# Designing a minibinder against a Nocardia PepSY domain-containing protein

The target is a PepSY domain-containing protein from Nocardia.

Target sequence: MLIVGLVVVILALTRNSGSHTAAPVPPTPPLSAALSCPSRVDGAVTIGNGAGGTDSGTAAILGFQHGFYSERSGAVARSFVAPDAANVSTPEIIQKAIDEQIPRGTTYCLRVEQLAGDRYNVDLTEHRPDGTTTVYRQQVSTVVRDNKNLIYAINER

Starting binder: KKRYKYFYDENGELVAIMIFVYDDDYYDYDDYFMPQLSSMNIARFLLKERGIKNFSVYTEDEDDD

Predicted starting complex, target first:
């Protein structure tokens, strides 16, 4: 496998305060506590970080991320993905990503919105122990294999 | 072919753009986690050094036409 032509260019567009119109309230210090993620279902939207399952596409999405973040197991995460998935790495590569790039103590919360059929918009909010919070925006498709709902593709949006 | 990642802070202000340039010859294995996670770690580090700890990422691929 050859990685070809990856050039990363970061262009920082920082707004300058052009006048001293300081905020009337000092900034609140960043929270370092774990991300709160109450489980709820509201129509087509599911919010949570539970263990999931294969009874629905939403359950498979929950299970994948729980395997990734909570169990920290590439094998468990990959078990929620179709064997013939279009763009999801092997269990070994997922495990390496967990081990090398996801600090222990990282928390997460999913907002899974079912679109038509087997497609989902997923907002993954990740909070790391160093105090950073990142929202990843995904579109996920699912398939049924052997009576299980499994992830077929994960795309960034 | 290019992929753009736009980073927005909590106020909706654009604070960074990442540009990925990669070959059109896509191989059979999609490494969803390794290239994307590594680049996000770099972005997170650089934004944190500028005091930007919370951001959302929007992704757009260049059209082929």
């Amino acid at each position: 496998m050859l990685i070809v032509g990856l050039v990363v260019v970061i262009l920082a567009l920082t707004r300058n305060s052009g006048s001293h119109t300081a905020a009337p309230v000092p900034p609140t210090p960043p929270l370092s506590a774990a991300l709160s993620c109450p489980s709820r279902v509201d129509g087509a939207v599911t919010i949570g970080n539970g263990a999931g399952g294969t009874d629905s596409g939403t359950a498979a999405i929950l299970g994948f991320q729980h395997g990734f973040y909570s169990e920290r197991s590439g094998a468990v995460a990959r078990s929620f993905v179709a064997p013939d998935a279009a763009n999801v790495s092997t269990p070994e590569i997922i495990q390496k990503a967990i081990d090398e790039q996801i600090p222990r103590g990282t928390t997460y919360c999913l907002r899974v919105e079912q679109l038509a059929g087997d497609r989902y918009n997923v907002d993954l909010t990740e909070h790391r122990p160093d105090g950073t919070t990142t929202v990843y925006r995904q579109q996920v498709s699912t398939v049924v294999r052997d009576n299980k709902n499994l992830i077929y593709a994960i795309n960034e949006r | 072919k290019k992929r753009y990642k736009y980073f927005y802070d909590e106020n909706g202000e654009l604070v960074a753009i990442m540009i990925f340039v990669y070959d059109d010859d896509y191989y059979d294995y999609d490494d969803y986690f390794m290239p994307q996670l590594s680049s996000m770690n770099i972005a997170r580090f650089l934004l944190k050094e500028r005091g930007i700890k919370n951001f959302s990422v929007y992704t757009e691929d260049e059209d082929d036409d």

All structures and outcomes here are model predictions, and none comes from an experiment.

## 1. L37I

L37, in the binder's helix, only grazes target F68, A97 and Q101. What L37I does is reduce predicted binding, so the starting design remains the template, the best design so far on which each mutant is built.

I37 packs against target Q101, but the binder shifts, losing the contact of its F33 with target F68 and hydrogen bonds to target Q138 and Q101. Isoleucine branches close to the backbone, which may fit this helical site poorly.

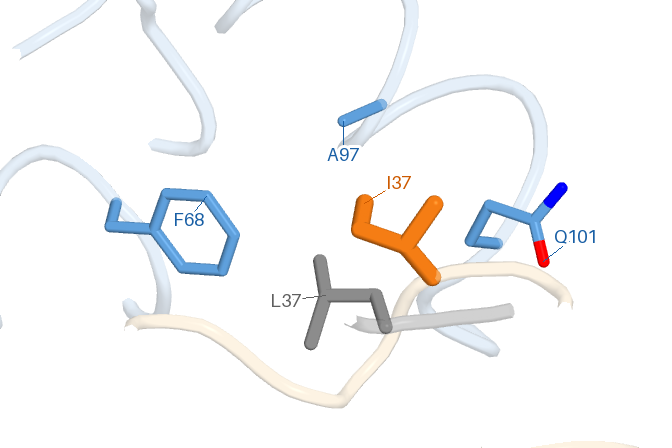
L37I beside target F68, A97 and Q101, with the old side chain gray, the new one orange and target residues blue. These views use one predicted model apiece and draw its polar contacts as dashes; the discussion ignores those that don't recur across predictions.

## 2. R3K and L37M

R3, on the binder's first strand, brushes target E156, and L37 lies loosely against target F68, A97 and Q101. Together these edits leave predicted binding about where it was, and neither is kept.

K3 forms a salt bridge with target E156, while M37 packs against target F68 and I102. Flexible methionine appears to fit here, though the new contacts bring no net gain.

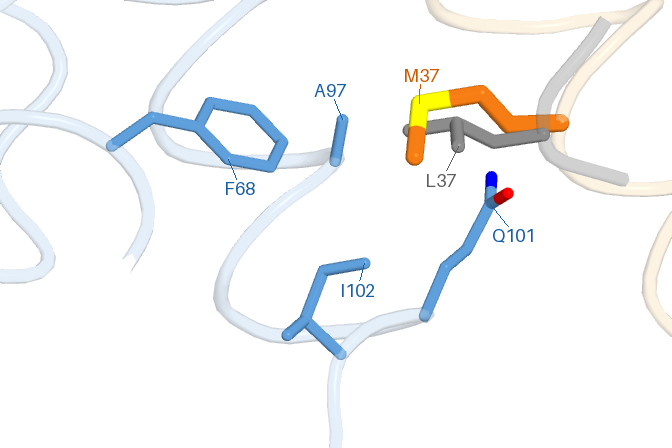
L37M with target F68, A97, Q101 and I102.

## 3. R44H

The binder's helical R44 forms a salt bridge with target E126, hydrogen-bonds to target Y136, and packs against target T132 and the like-charged R128. This mutant is predicted to bind more weakly than the template.

H44 keeps the packing but loses the salt bridge and hydrogen bond. Histidine, shorter and mostly neutral, probably cannot replace arginine's reach and charge.

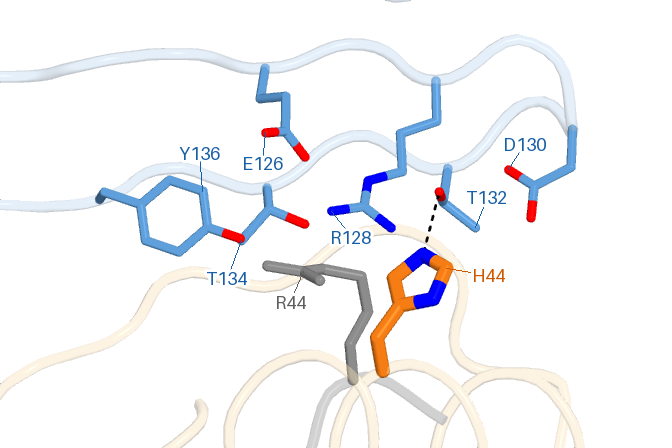
R44H with target E126, R128, T132 and Y136.

## 4. S56E

S56, on the binder's third strand, makes only glancing contact with target V135. With S56E, predicted binding is essentially preserved, and the template stands.

E56 packs against target V135 and R137 and pairs its charge with the arginine. The cost of stripping water from both charges may offset that attraction.

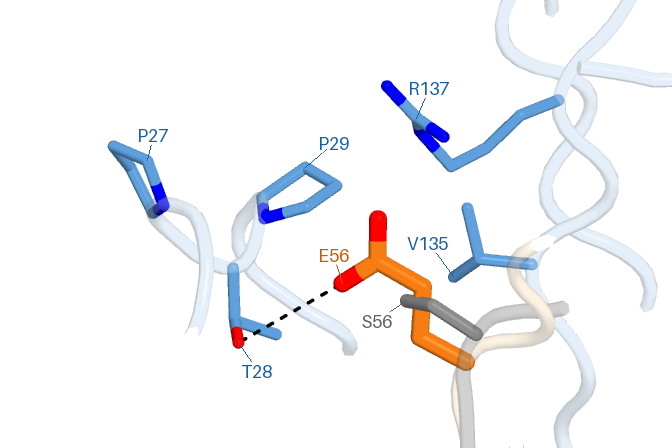
S56E with target V135 and R137.

## 5. A16I

A16, on the binder's second strand, lightly contacts target I10 and L11. What A16I does is cut predicted binding sharply.

The mutant has no reliable pose, so its contacts cannot be read. A bulky side chain may crowd either the strand pairing or the binder's own core.

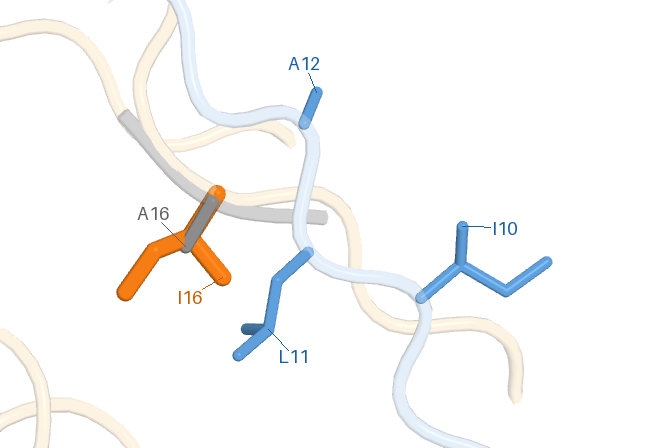
A16I with target I10, L11 and A12.

## 6. S38K

The binder's helical S38 hydrogen-bonds to target Q101 through both backbone and side chain. S38K improves predicted binding and becomes the template.

K38 itself hardly meets Q101. The binder repositions: its D9 gains a salt bridge with target R15 and its L14 and V15 engage target L11, while hydrogen bonds to target S89 and Q138 disappear. The benefit may come from this rearrangement or from lysine's greater preference for helices.

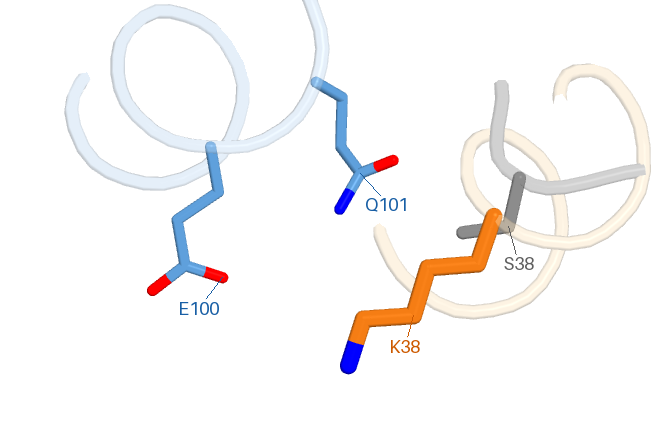
S38K with target E100 and Q101.

## 7. M34I

M34, in the binder's helix, rests on target A97. This mutant is expected to bind more weakly than the template and is dropped.

I34 contacts target F68 instead, and the binder's N41 and R44 lose hydrogen bonds to target R128 and T134. As at position 37, a β-branched side chain may disturb how the helix sits.

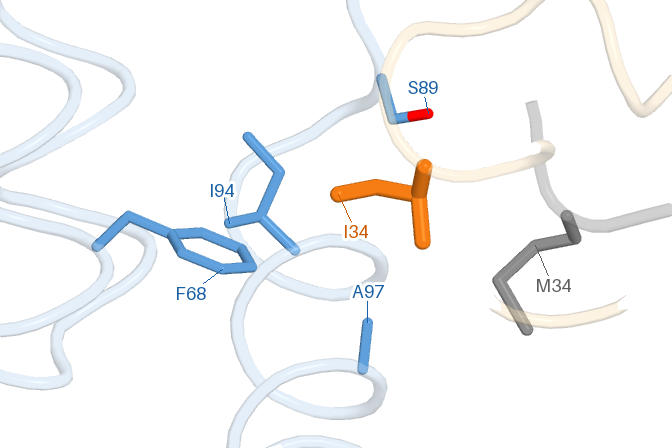
M34I with target F68, I94 and A97, the old binder laid onto the new pose.

## 8. Y29Q

Y29, early in the binder's helix, packs against target A86 and N87. With Y29Q, predicted binding is enhanced, and the edit joins S38K in the template.

Q29 retains the N87 contact as the pose moves. The binder's D30 gains a hydrogen bond to target S89, and its M18 and F20 settle on target V9 and V7, while contacts with target I10 and L11 are lost. A smaller polar residue probably suits this target loop better than an aromatic ring.

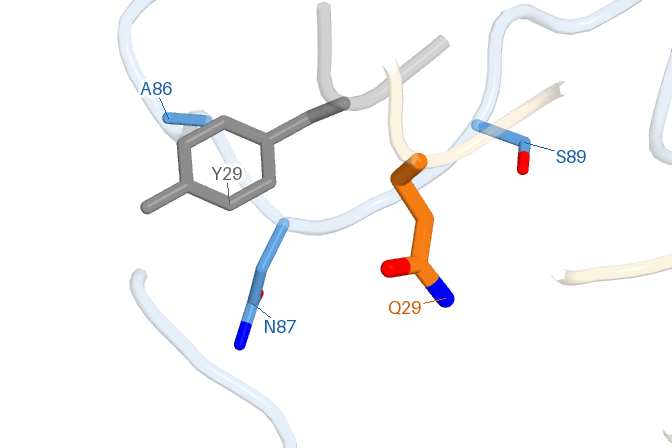
Y29Q with target A86, N87 and S89.

## 9. V15I

V15, on the binder's second strand, skims target A12, L13 and T14. What V15I does is lower predicted binding substantially.

I15 makes the same faint contacts, so the local picture does not explain the drop. The pose shifts and the binder's D30 loses target S89 and I93, which may matter more.

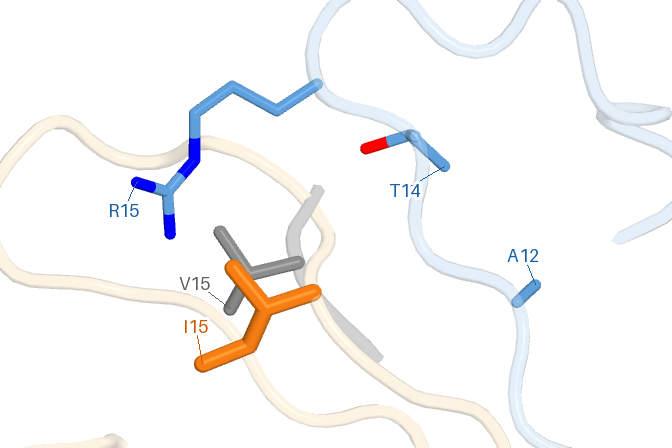
V15I with target A12, T14 and R15.

## 10. R50Y

R50, at the end of the binder's helix, packs against target L13. R50Y severely impairs predicted binding and is discarded.

Y50 lies on target I10 in a shifted pose, and the binder loses its packing on target V7, V9 and N87, all present after Y29Q. The rigid ring may favor a poorer alignment of the target's hydrophobic N-terminal segment.

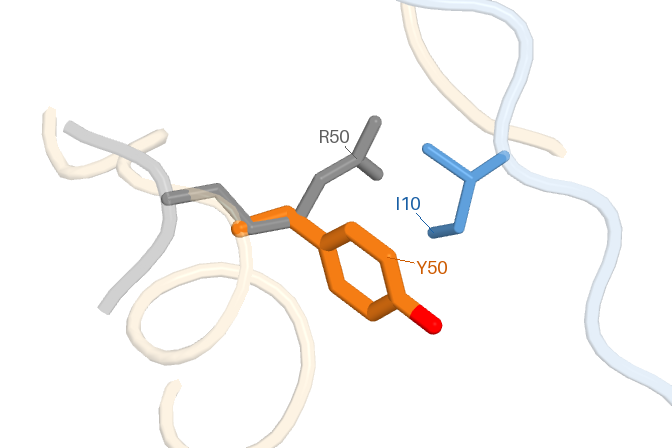
R50Y with target I10, the old binder laid onto the new pose.

## 11. P35A and S56E

The binder's helical P35 packs against target V7, and its S56 just reaches target V135. This mutant is predicted to bind more strongly than the template, and both edits are carried forward.

A35 only brushes target V4, while E56 again packs against target V135 and forms a salt bridge with target R137. The pose adjusts, bringing the binder's M18 onto target V7, its V21 onto target L6 and its R3 into a salt bridge with target E156.

Replacing proline restores a backbone hydrogen-bond donor and may steady the helix. S56E alone was neutral on an earlier template, but P35A is never tested alone, so the gain belongs to the pair.

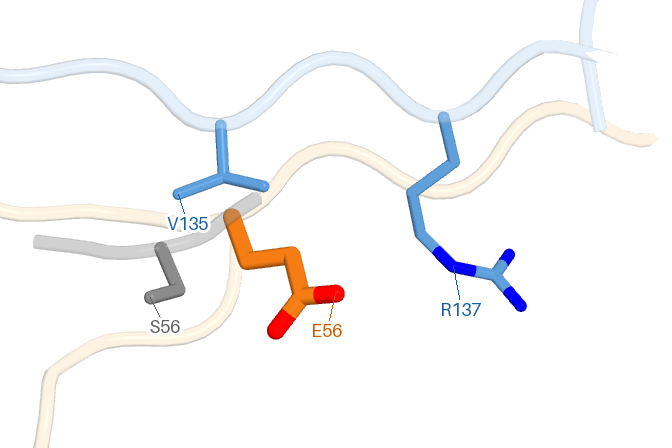
S56E with target V135 and R137.

## 12. Q29N

The binder's Q29 rests against target N87. With Q29N, predicted binding holds roughly level, and Q29 stays.

N29 keeps that packing and adds a hydrogen bond to the N87 backbone, while the binder's R3 loses its salt bridge with target E156. Either amide seems to suit this site.

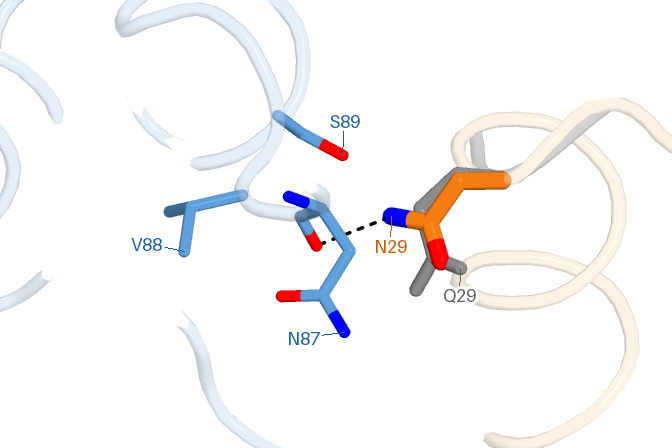
Q29N with target N87, V88 and S89.

## 13. N11T

N11, in a binder loop, has no lasting contact with the target. What N11T does, basically, is leave predicted binding as it was, and it is not adopted.

T11 stays off the target too, which probably explains the indifference.

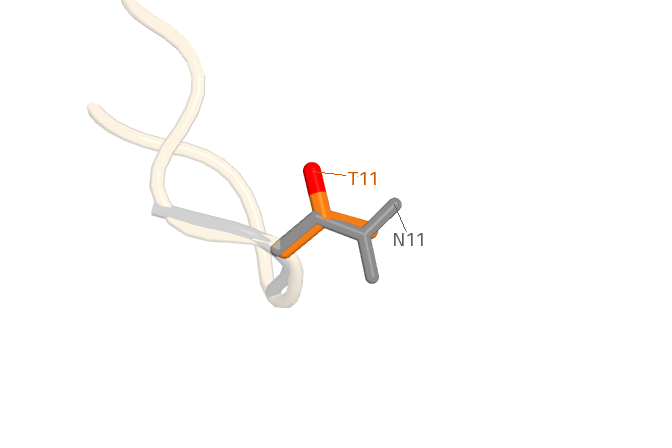
N11T, the old binder laid onto the new pose, with no target residue near enough to draw.

## 14. N11I

The same unengaged binder residue now becomes hydrophobic. N11I makes little difference to predicted binding, and the template is unchanged.

I11 finds no stable partner. The binder loses packing on target L6, V7 and V9 at no evident cost, suggesting that these contacts are not individually essential.

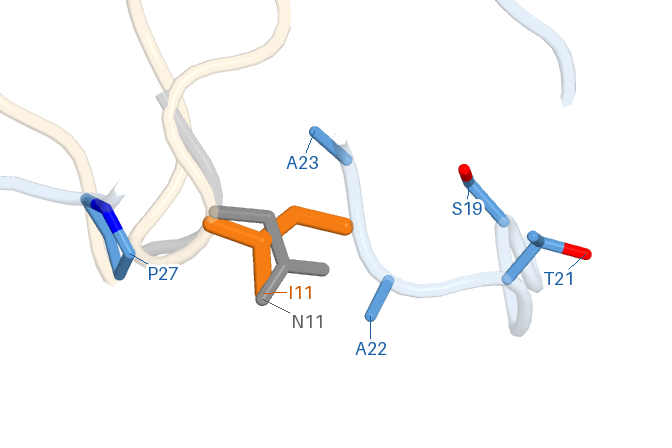
N11I with target S19, T21, A22, A23 and P27.

## 15. K53E and E56L

The binder's loop residue K53 makes a backbone hydrogen bond with target T133, and its E56 engages target V135 and R137. This mutant is predicted to bind far more weakly than the template.

No dependable pose emerges. E56L removes the partner for target R137, and K53E reverses a charge in the vicinity of target D130. Either could hurt, and their effects cannot be separated.

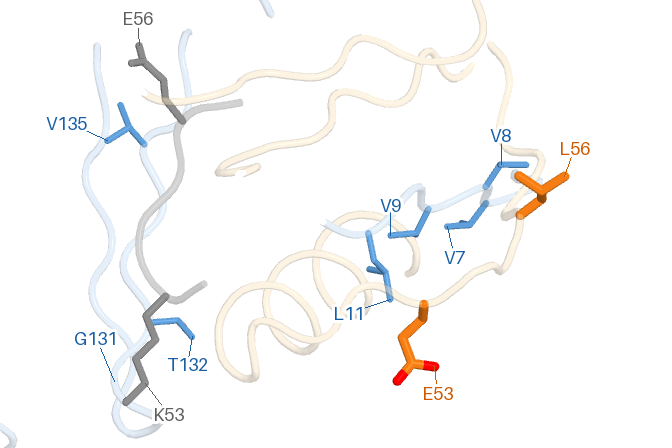
E56L and K53E with target V9, L11, T132 and V135, the variant laid onto the earlier design's pose.

## 16. M40Q and L47F

In the binder's helix, M40 packs against target Y136 and L47 against target L11. With both edits, predicted binding is diminished, and neither is kept.

Q40 still packs on Y136 and adds a hydrogen bond, but F47 has no persistent target contact. The binder's second strand shifts along the target, and packing on target L6, V7 and V9 is lost. Weaker hydrophobic anchoring is a plausible cause, though neither edit is isolated.

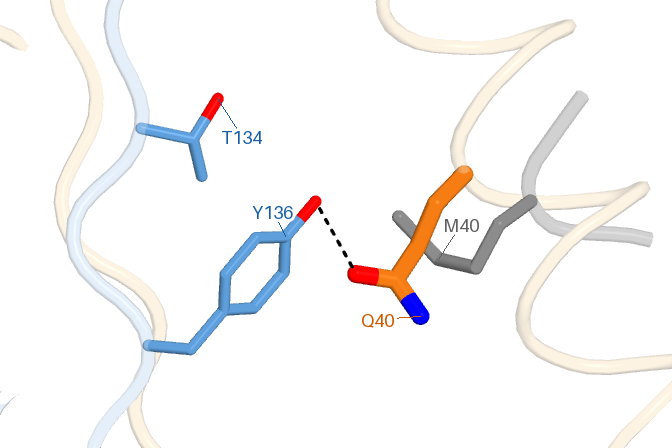
M40Q with target T134 and Y136.

## 17. V57F

V57, on the binder's third strand, pairs through its backbone with target V135. What V57F does is reduce predicted binding by a wide margin.

F57 packs against target T134 and Y136, but that backbone bond is gone, as is the packing of binder E56 on target R137. The large ring probably wedges the strands apart.

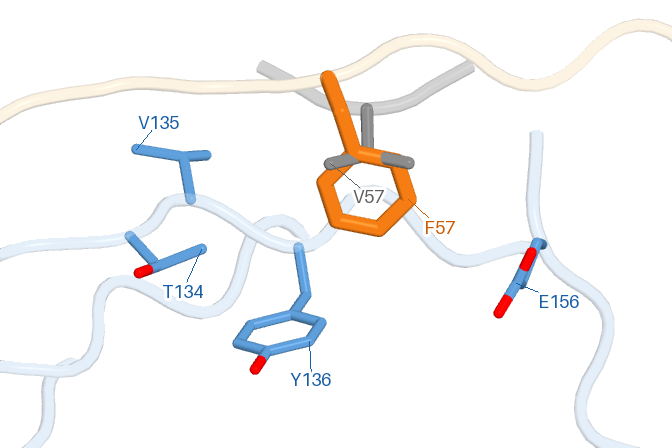
V57F with target T134, V135, Y136 and E156.

## 18. D28L

D28, in the loop just before the binder's helix, makes no consistent target contact. D28L impairs predicted binding and is set aside.

L28 also stays clear, yet the binder's Q29, D30 and Y32 lose interactions with target N87, S89 and E156, respectively. Aspartate often caps the start of a helix, so the damage may be indirect.

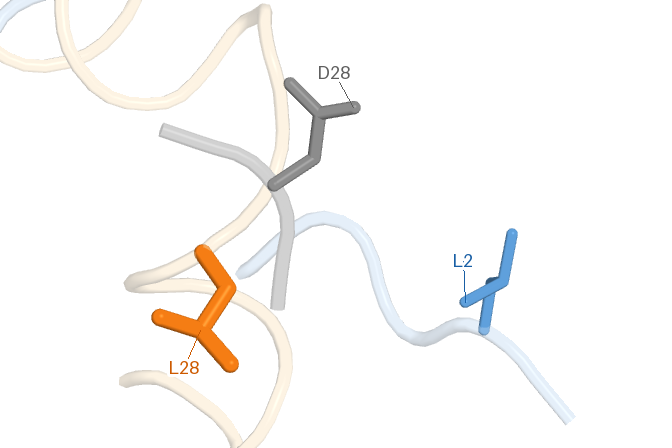
D28L with target L2.

## 19. V21Y

V21, on the binder's second strand, packs against target L6. This mutant is predicted to bind about as strongly as the template, which is retained.

Y21 only grazes target V4, G5 and L6, while the binder's Y22 gains contact with target L2. This end of the strand seems to have room for a ring without benefiting from one.

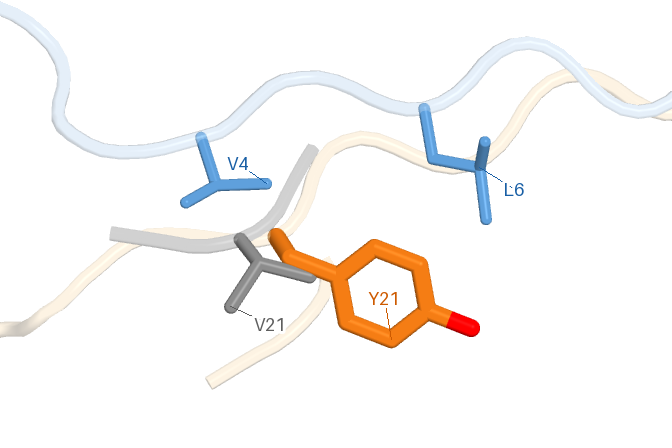
V21Y with target V4 and L6.

## The final design

The best design is the template from mutant 11, carrying Y29Q, P35A, S38K and S56E. Its modelled interface is confident, and its predicted binding is far better than that of the starting design.

Final binder: KKRYKYFYDENGELVAIMIFVYDDDYYDQDDYFMAQLKSMNIARFLLKERGIKNFEVYTEDEDDD

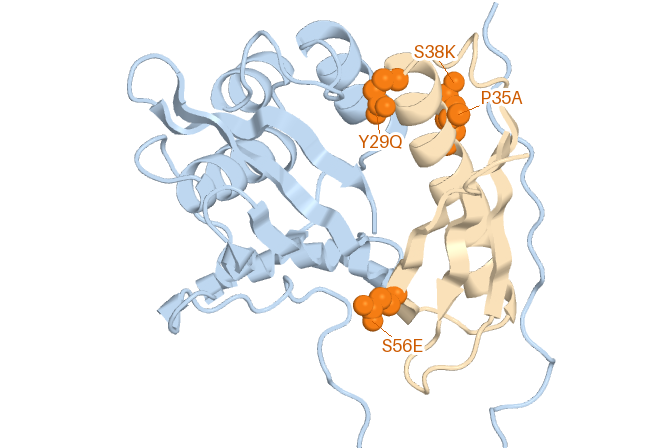
The final complex, with the target pale blue, the binder pale orange and the side chains that differ from the start as orange spheres.

## What this target wants

The predictions favor a binder that pairs a strand with target T133 to V135, using the backbone of binder K53, F55 and V57. Position 57 does best with compact valine. Glutamate at 56 complements target R137, although it brings no gain alone.

Along the binder's helix, the models favor arginine at 44 to reach target E126 and Y136, with N41 hydrogen-bonding to target Q101 and R128. Hydrophobic F33, M34 and L37 cover target I94, A97 and Q101, and M40 rests on target Y136. An amide at 29 suits target N87, beside the bond from binder D30 to target S89. Lysine at 38, alanine at 35 (tested only with S56E) and aspartate at 28 may help through the helix's shape and placement.

The target's hydrophobic N-terminal segment lies against binder M18, F20, V21, L46, L47 and R50, but its alignment varies between models, so individual contacts there deserve less trust.

The predictions argue against isoleucine at binder positions 15, 16, 34 and 37, aromatic rings at 50 and 57, histidine at 44 and leucine at 28. They also disfavor the pairs K53E with E56L and M40Q with L47F. Positions 11 and 21 tolerate the edits tried, without predicted benefit.